# Mutations at the interface of a minibinder and a RelE/ParE family toxin

The binder covered a surface formed by the target's N-terminal strand, the loop that follows it and two helices, where hydrophobic side chains lay among charged and polar ones. The target was a type II toxin-antitoxin system toxin of the RelE/ParE family from Flavobacteriia, and the binder was a 68-residue design that met it mainly through three strands.

Target sequence: MKSFSIRVLKSAVADLDEAYEYYTDINPKLGERFIKIVNATINDLKKYPYYQIRYDSFRMKVINKFPYVIHYTLDEKKQIVFIYGIRNSYQNPKKYPKV

Starting binder sequence: SREEKREKLKKKALKLVRKAAKKDGFSSSAEVDFRFIGDSLFVTFELGSKNAAFNVLVDENSLAVKLN

Predicted complex (target, then binder):
Amino acid sequence: MKSFSIRVLKSAVADLDEAYEYYTDINPKLGERFIKIVNATINDLKKYPYYQIRYDSFRMKVINKFPYVIHYTLDEKKQIVFIYGIRNSYQNPKKYPKV
Amino acid sequence: SREEKREKLKKKALKLVRKAAKKDGFSSSAEVDFRFIGDSLFVTFELGSKNAAFNVLVDENSLAVKLN
């Protein structure tokens, strides 16, 4: 069964870097746990990316145990998941990623 | 050294990324940018239309790499 490939926009890499630094400054092991769970969540999206569209063409996937959400779109023809943001769950929707 | 391990990881990751890029279509000979975030290595081709990165999982102990 073919899975989707992953592409992470620069904005999402920056989001991840910021969140990783935040947790690592608290406790290096907390940063390690955060990135491992993020990567596991991305891997799950490769297998099943069809979560409900929440706004515009964006879908959202909650990251377990951390107050963060992956914001992504799909290119179904090319079978690519485009990750646009990794944002705090309480972020103002007006600041959500846009195409 | 840790620097030497990271250079080996970058070389391994680049091979995976170039192979995947060819499967997705034409990939020009392009310089890449590398960014480590924990056990993730992000590899960006400077000529990508969306400037999107490939996400490569890395293990500094085993020098293993896996395209995510």

All structures and binding outcomes here were predictions from modelled interfaces, and none was measured. Each variant was built on and compared with the baseline, the best design up to that point. Residues belong to the binder unless marked as the target's.

## The sheet and its flanking loops

Asp39→His altered a loop residue that formed a salt bridge with target Lys36 and a hydrogen bond with target Asn39. The variant was predicted to bind more weakly and was set aside. His39 only grazed target Glu32, and neighbouring Ser40 lost its packing on target Ile35, although Arg35 gained some against target Asp17. Histidine probably gave up the polar contacts without offering enough in return.

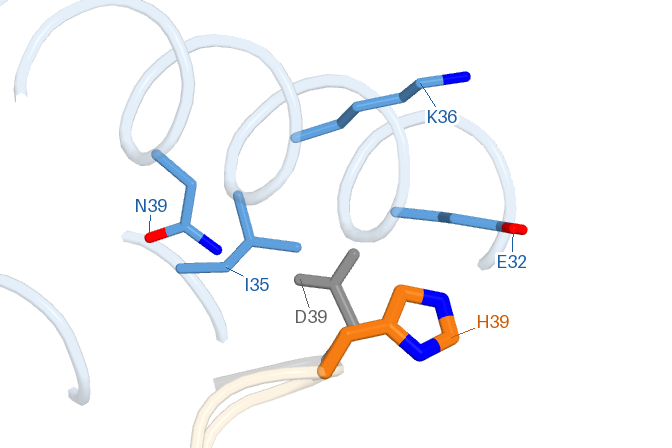
Asp39→His near target Glu32, Ile35, Lys36 and Asn39, with the old side chain in gray, the new one in orange and the target's residues in blue. Dashes in these pictures mark polar contacts in a single prediction; only those that persist from model to model count as bonds in the text.

Arg35→Lys/Asp59→Asn changed a first-strand residue that lay against target Val13 and paired with target Asp17, along with a third-strand residue that had no steady contact. Predicted binding was stronger, and both mutations entered the baseline. Lys35 kept the salt bridge and packed against target Asp17 instead of Val13, while Asn59 stayed out of contact. Lysine may have fitted the acidic site better, but removing the charge at position 59 could also have contributed.

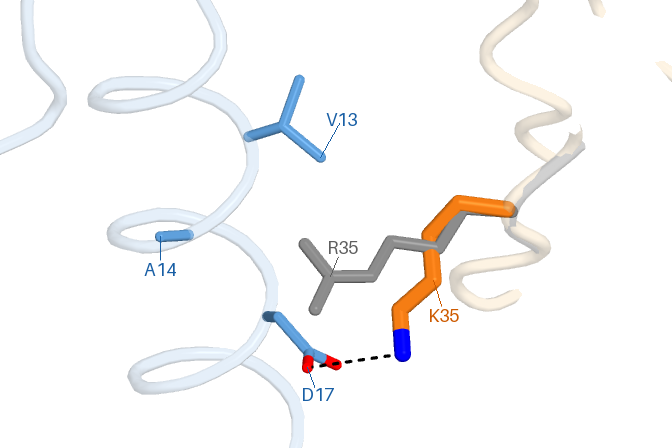
Arg35→Lys beside target Val13, Ala14 and Asp17.

Phe42→Leu/Phe54→Asp replaced two aromatic residues. Phe42, on the second strand, sat against target Val8, Val13 and Leu16, and Phe54, on the third, lay along target Arg7. The calculation strongly disfavored the pair and could not place the binder reliably. Although aspartate might in principle pair with arginine, losing both rings probably removed too much nonpolar surface.

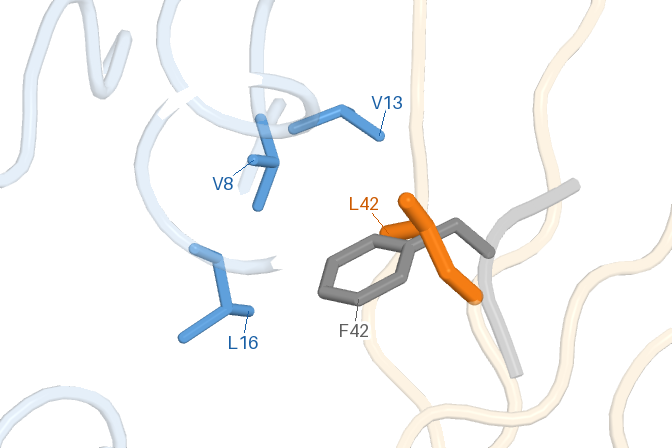
Phe42→Leu at target Val8, Val13 and Leu16.

Asn68→Leu changed the C-terminal residue, which had hydrogen-bonded to the backbone of target Asn39. This variant was predicted to bind more tightly and became the baseline. Leu68 packed against target Asn39, Ile42 and Asn43. Because the mutation was made alone, the gain could be assigned to it, and covering this stretch of helix appeared to be worth more than the hydrogen bond.

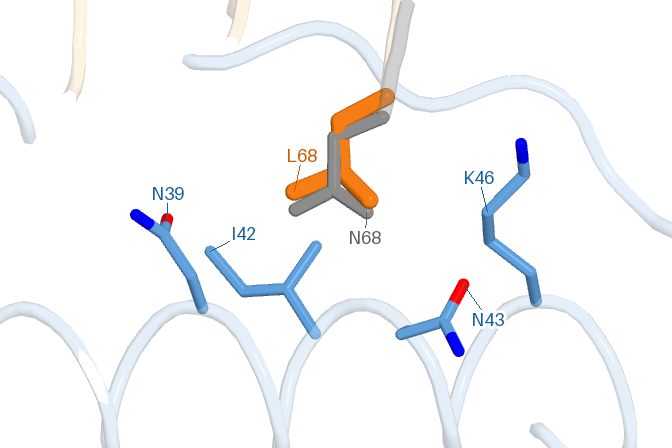
Asn68→Leu beside target Asn39, Ile42, Asn43 and Lys46.

Asp24→Gln/Asp39→Glu/Phe42→Val/Ala52→Tyr involved the salt bridges from helical Asp24 to target Arg7 and from Asp39 to target Lys36. It also involved the hydrophobic contacts of Phe42 and the light touch of third-strand Ala52 on target residues 7 to 9. By the model, the variant was far less likely to bind, and no dependable pose emerged. Valine was probably too short to fill the space of Phe42, and glutamine lacked the charge to pair with arginine, but the effects could not be separated.

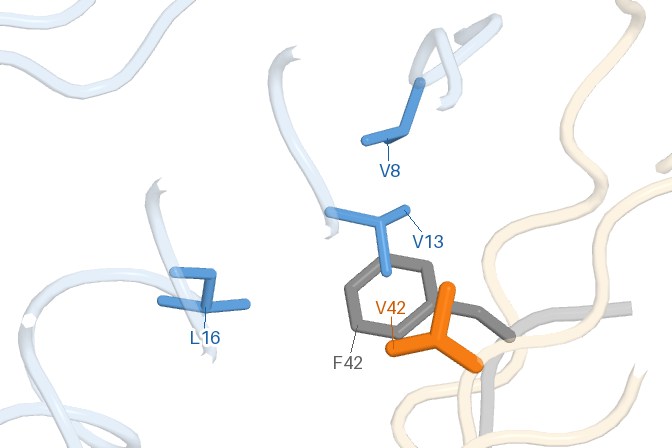
Phe42→Val at target Val8, Val13 and Leu16.

Lys35→Glu/Lys50→Arg changed the partner of target Asp17 and a third-strand lysine resting on target Phe82. Predicted binding was much weaker, and the binder's position was left uncertain. The charge reversal was the likelier cause, since it would replace attraction to target Asp17 with repulsion, though Arg50 could not be ruled out.

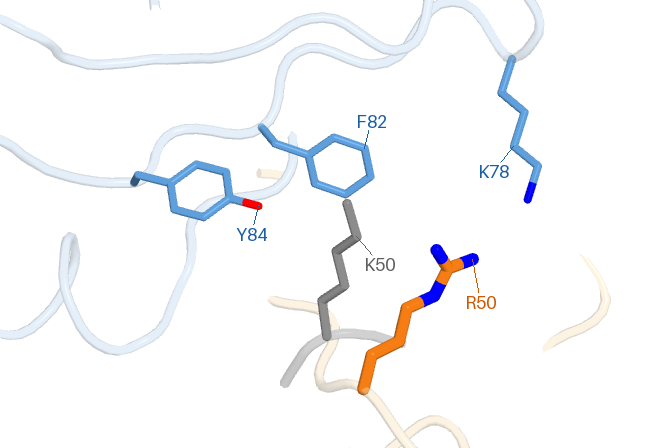
Lys50→Arg near target Lys78, Phe82 and Tyr84, with the variant laid onto the baseline's pose.

## The third strand and the hydrophobic patch

Asp24→Trp/Lys50→Leu/Ala52→Tyr/Asn55→Gln altered the salt bridge to target Arg7, the contact with target Phe82, the small side chain beside the target's strand and a hydrogen bond to target Asn39. The variant was disfavored by the calculation. Trp24 lay against target Arg7, Tyr52 reached target Arg7 and Leu9, and Gln55 kept the hydrogen bond, but Leu50 had no lasting contact. Asp39 also lost its salt bridge, and Leu68 its packing on target Asn39. The added aromatic surface apparently did not repay these losses.

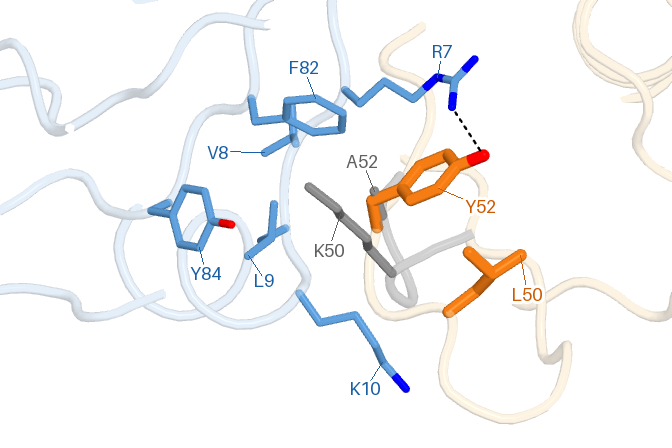
Ala52→Tyr and Lys50→Leu near target Arg7, Val8, Leu9, Lys10, Phe82 and Tyr84.

Phe42→Leu/Ala52→Pro changed the ring on the target's hydrophobic patch and the alanine that brushed the target's strand. The pair was predicted to bind far more weakly, with no trustworthy pose. Proline lacks a backbone NH and tends to distort strands, so it may have disturbed the adjacent backbone hydrogen bond between Ala53 and target Val8. The smaller residue at position 42 may have added to the loss.

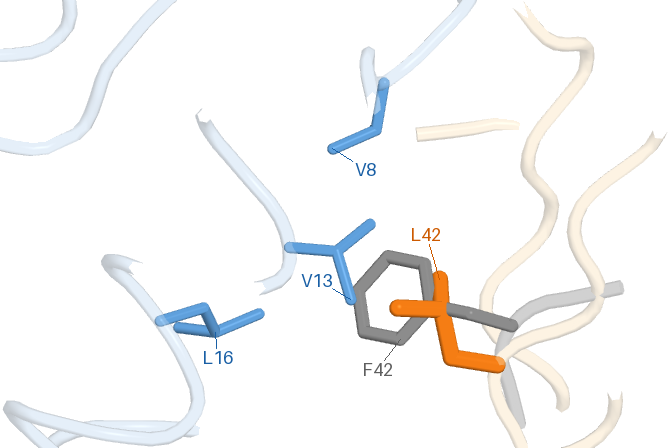
Phe42→Leu facing target Val8, Val13 and Leu16.

Ile37→Val/Phe42→Tyr made conservative changes to Phe42 and to first-strand Ile37, which rested on target Leu16, Asp17 and Tyr20. The model rated this variant less likely to bind. Both residues kept their partners, and Val37 also reached target Ile35, so the contacts did not explain the decline. A hydroxyl in nonpolar surroundings, or looser packing by valine, might have been responsible.

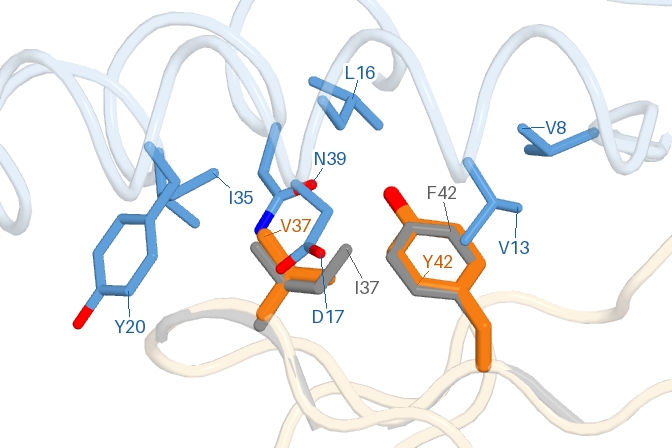
Ile37→Val and Phe42→Tyr among target Val8, Val13, Leu16, Asp17, Tyr20 and Ile35.

## The C-terminus and the interface rim

Lys23→Glu/Asp33→Ser/Asp39→Val/Leu68→Asn combined a helix position with no steady contact, a first-strand residue that skimmed target Lys10, the loop's polar link to target Lys36 and Asn39, and the terminal leucine on the target's helix. Predicted binding was weaker. Glu23 and Ser33 made no persistent contact, Val39 exchanged polar interactions for packing on target Ile35, and Asn68 only brushed the surface that leucine had covered. Undoing the earlier gain at position 68 was a plausible cause.

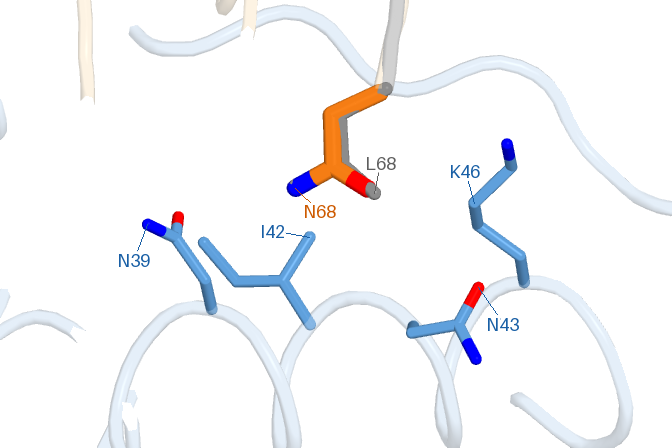
Leu68→Asn beside target Asn39, Ile42, Asn43 and Lys46.

Lys23→Glu was then made alone, at the helix position that did not engage the target. Predicted binding was essentially unchanged, and the baseline kept lysine. Glu23 also stayed clear of the target, suggesting that this charge reversal had played little part in the preceding result.

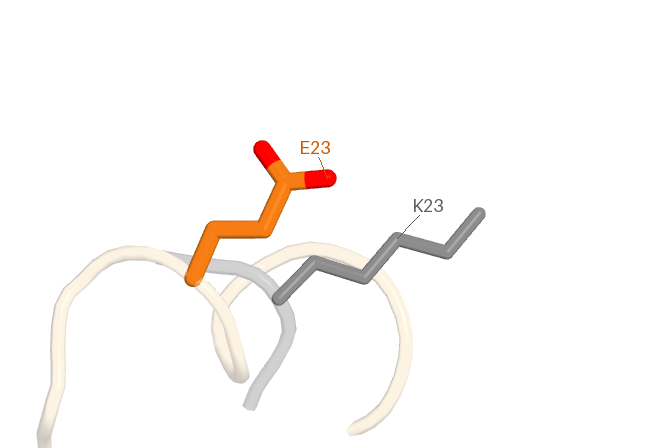
Lys23→Glu, with no target residue close enough to be drawn.

Lys35→Arg/Ser49→Asp/Lys50→Arg/Leu68→Asn changed the partners of target Asp17 and Phe82, a loop serine without steady contact, and the leucine covering target Ile42. The variant was strongly disfavored by the calculation. Arg35 retained the salt bridge, Arg50 stayed on target Phe82 and added a hydrogen bond to target Tyr84, and Asp49 found no partner. Asn68 again made only glancing contact. That lost packing probably contributed, but the contacts did not fully account for so large a drop.

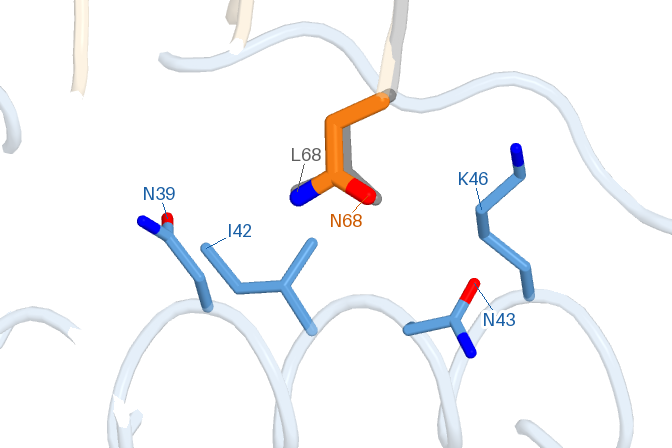
Leu68→Asn near target Asn39, Ile42, Asn43 and Lys46.

Ala52→Phe enlarged the residue that lightly touched target Arg7, Val8 and Leu9. By the model, the variant was about as likely to bind as the baseline, and it was not adopted. Phe52 packed against target Arg7, Leu9 and Phe82, while Lys50 lost its contact with target Phe82. The site evidently had room for a ring, but the gain and loss may have cancelled.

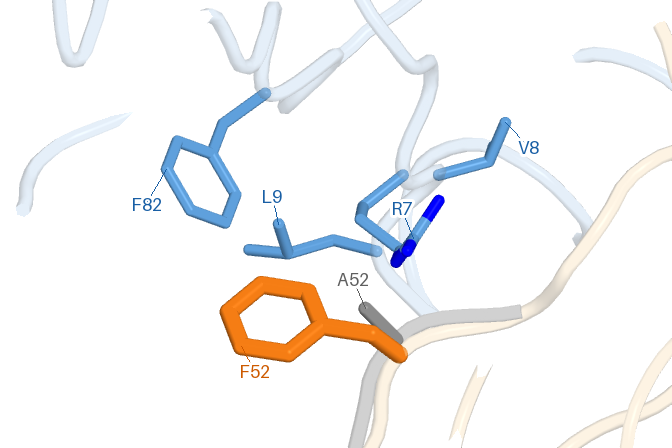
Ala52→Phe beside target Arg7, Val8, Leu9 and Phe82.

## Across the binding face

Ile37→Arg/Lys50→Leu/Asn51→Gln/Leu68→Tyr replaced residues that lay, respectively, against target Leu16, Asp17 and Tyr20, target Phe82, target Lys10, and the helix around target Ile42. The variant was predicted to bind much more weakly and gave no reliable pose. A long, charged arginine may have been a poor fit for the largely nonpolar site of Ile37, although any of the mutations could have contributed.

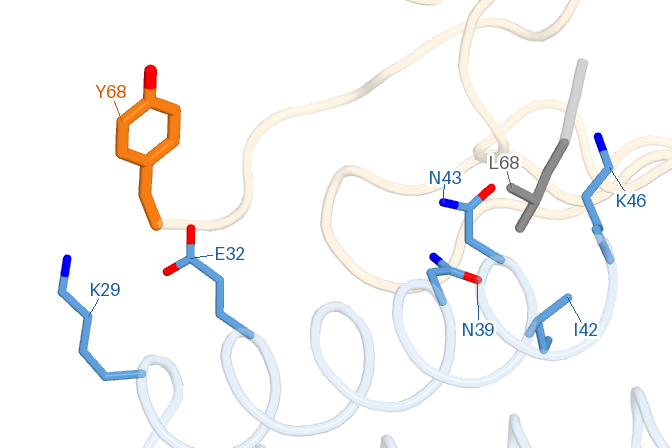
Leu68→Tyr near target Asn39, Ile42, Asn43 and Lys46, with the variant laid onto the baseline's pose.

Ala20→Ile/Ser27→Thr/Asp39→Val/Thr44→Ile changed a helix residue and a loop residue that lacked steady contacts, the aspartate paired with target Lys36, and a second-strand threonine against target Lys10. Predicted binding was stronger, and all four mutations were carried forward. Ile20 grazed target Arg7, Thr27 remained out of contact, Val39 lightly touched target Ile35, Lys36 and Asn39, and Ile44 stayed on target Lys10.

Elsewhere, Lys35 gained packing on target Val13, Ile37 on target Ile35, and Glu46 on target Lys10, while Lys50 and Leu57 lost theirs on target Phe82 and Asn39. The sheet may have settled more closely onto the target, but no single mutation could be credited. The Asp39 salt bridge was dispensable in this combination.

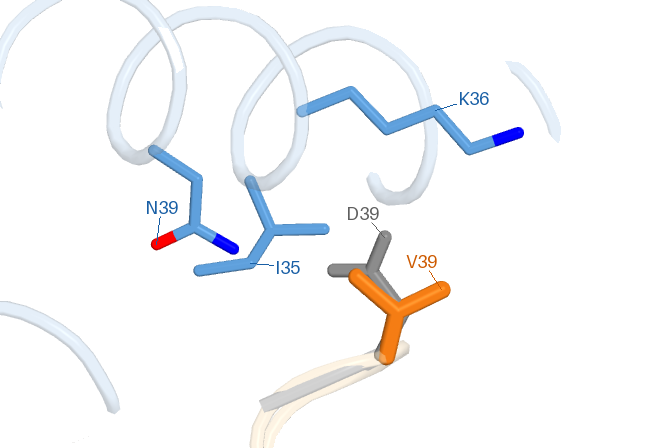
Asp39→Val beside target Ile35, Lys36 and Asn39.

Ile20→Glu/Lys35→Tyr/Phe42→Leu/Leu57→Phe altered light contacts with target Arg7 and Asn39 at positions 20 and 57, the salt bridge to target Asp17, and the ring on the hydrophobic patch. By the model, the variant was much less likely to bind, and it was discarded. Glu20 formed a salt bridge with target Arg7, and Val39, Ser40 and Ala52 gained packing. However, Tyr35 offered target Asp17 a hydrogen bond in place of a charge, Leu42 no longer reached target Leu16, Phe57 had no steady contact, and Leu68 lost target Asn43. Weakening the centre of the interface probably outweighed the gains around it.

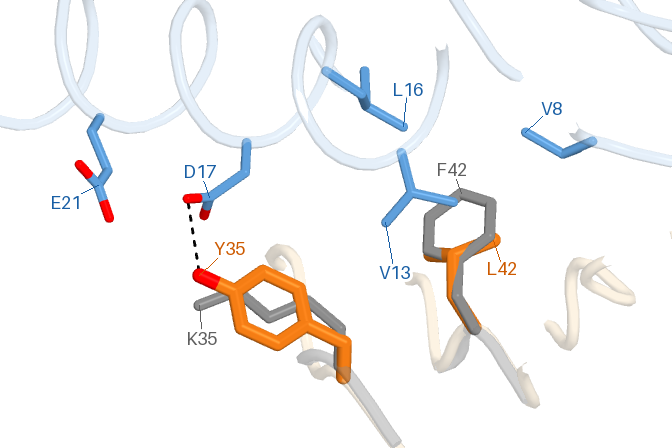
Lys35→Tyr and Phe42→Leu near target Val8, Val13, Leu16, Asp17 and Glu21.

## The resulting interface

The best design carried Ala20→Ile/Ser27→Thr/Arg35→Lys/Asp39→Val/Thr44→Ile/Asp59→Asn/Asn68→Leu. It was predicted to bind far more tightly than the starting design, and its interface was modelled with confidence.

Final binder sequence: SREEKREKLKKKALKLVRKIAKKDGFTSSAEVDFKFIGVSLFVIFELGSKNAAFNVLVNENSLAVKLL

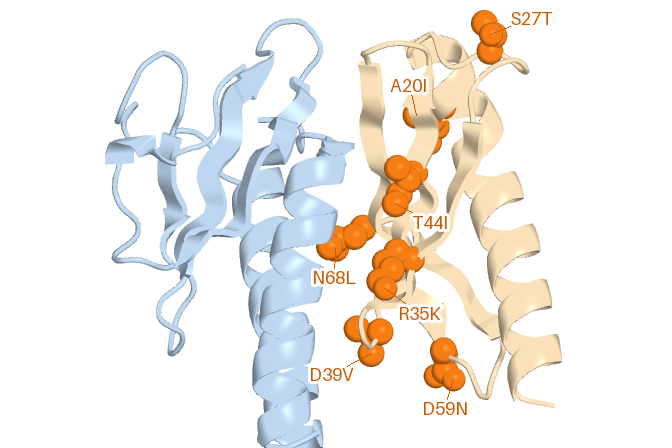
The final complex, with the target in pale blue, the binder in pale orange and side chains that differ from the start as orange spheres.

The predictions favored a nonpolar centre, with Phe42 on target Val8, Val13 and Leu16, and Ile37 on target Leu16, Tyr20 and Ile35. Every variant that replaced either was disfavored, though each carried more than one mutation. The clearest single gain came from leucine at position 68, against the helix around target Ile42.

Around this centre, the favored design matched the target's charges, with Lys35 at target Asp17, Asp24 at target Arg7 and Glu46 at target Lys10. Phe54 packed along target Arg7, and Ile44 and Asn51 along target Lys10. Ala53 held the backbone of target Val8, while Ser40 and Asn55 hydrogen-bonded to target Asn39.

The calculations argued against histidine at position 39 and asparagine at 68. Less directly, they argued against shrinking Phe42, removing the positive charge at 35, placing charged residues at 37 or 54, and putting proline in the third strand. Glutamate at 23 and phenylalanine at 52 were tolerated without predicted benefit, and new contacts at the rim did not rescue designs that gave up central ones.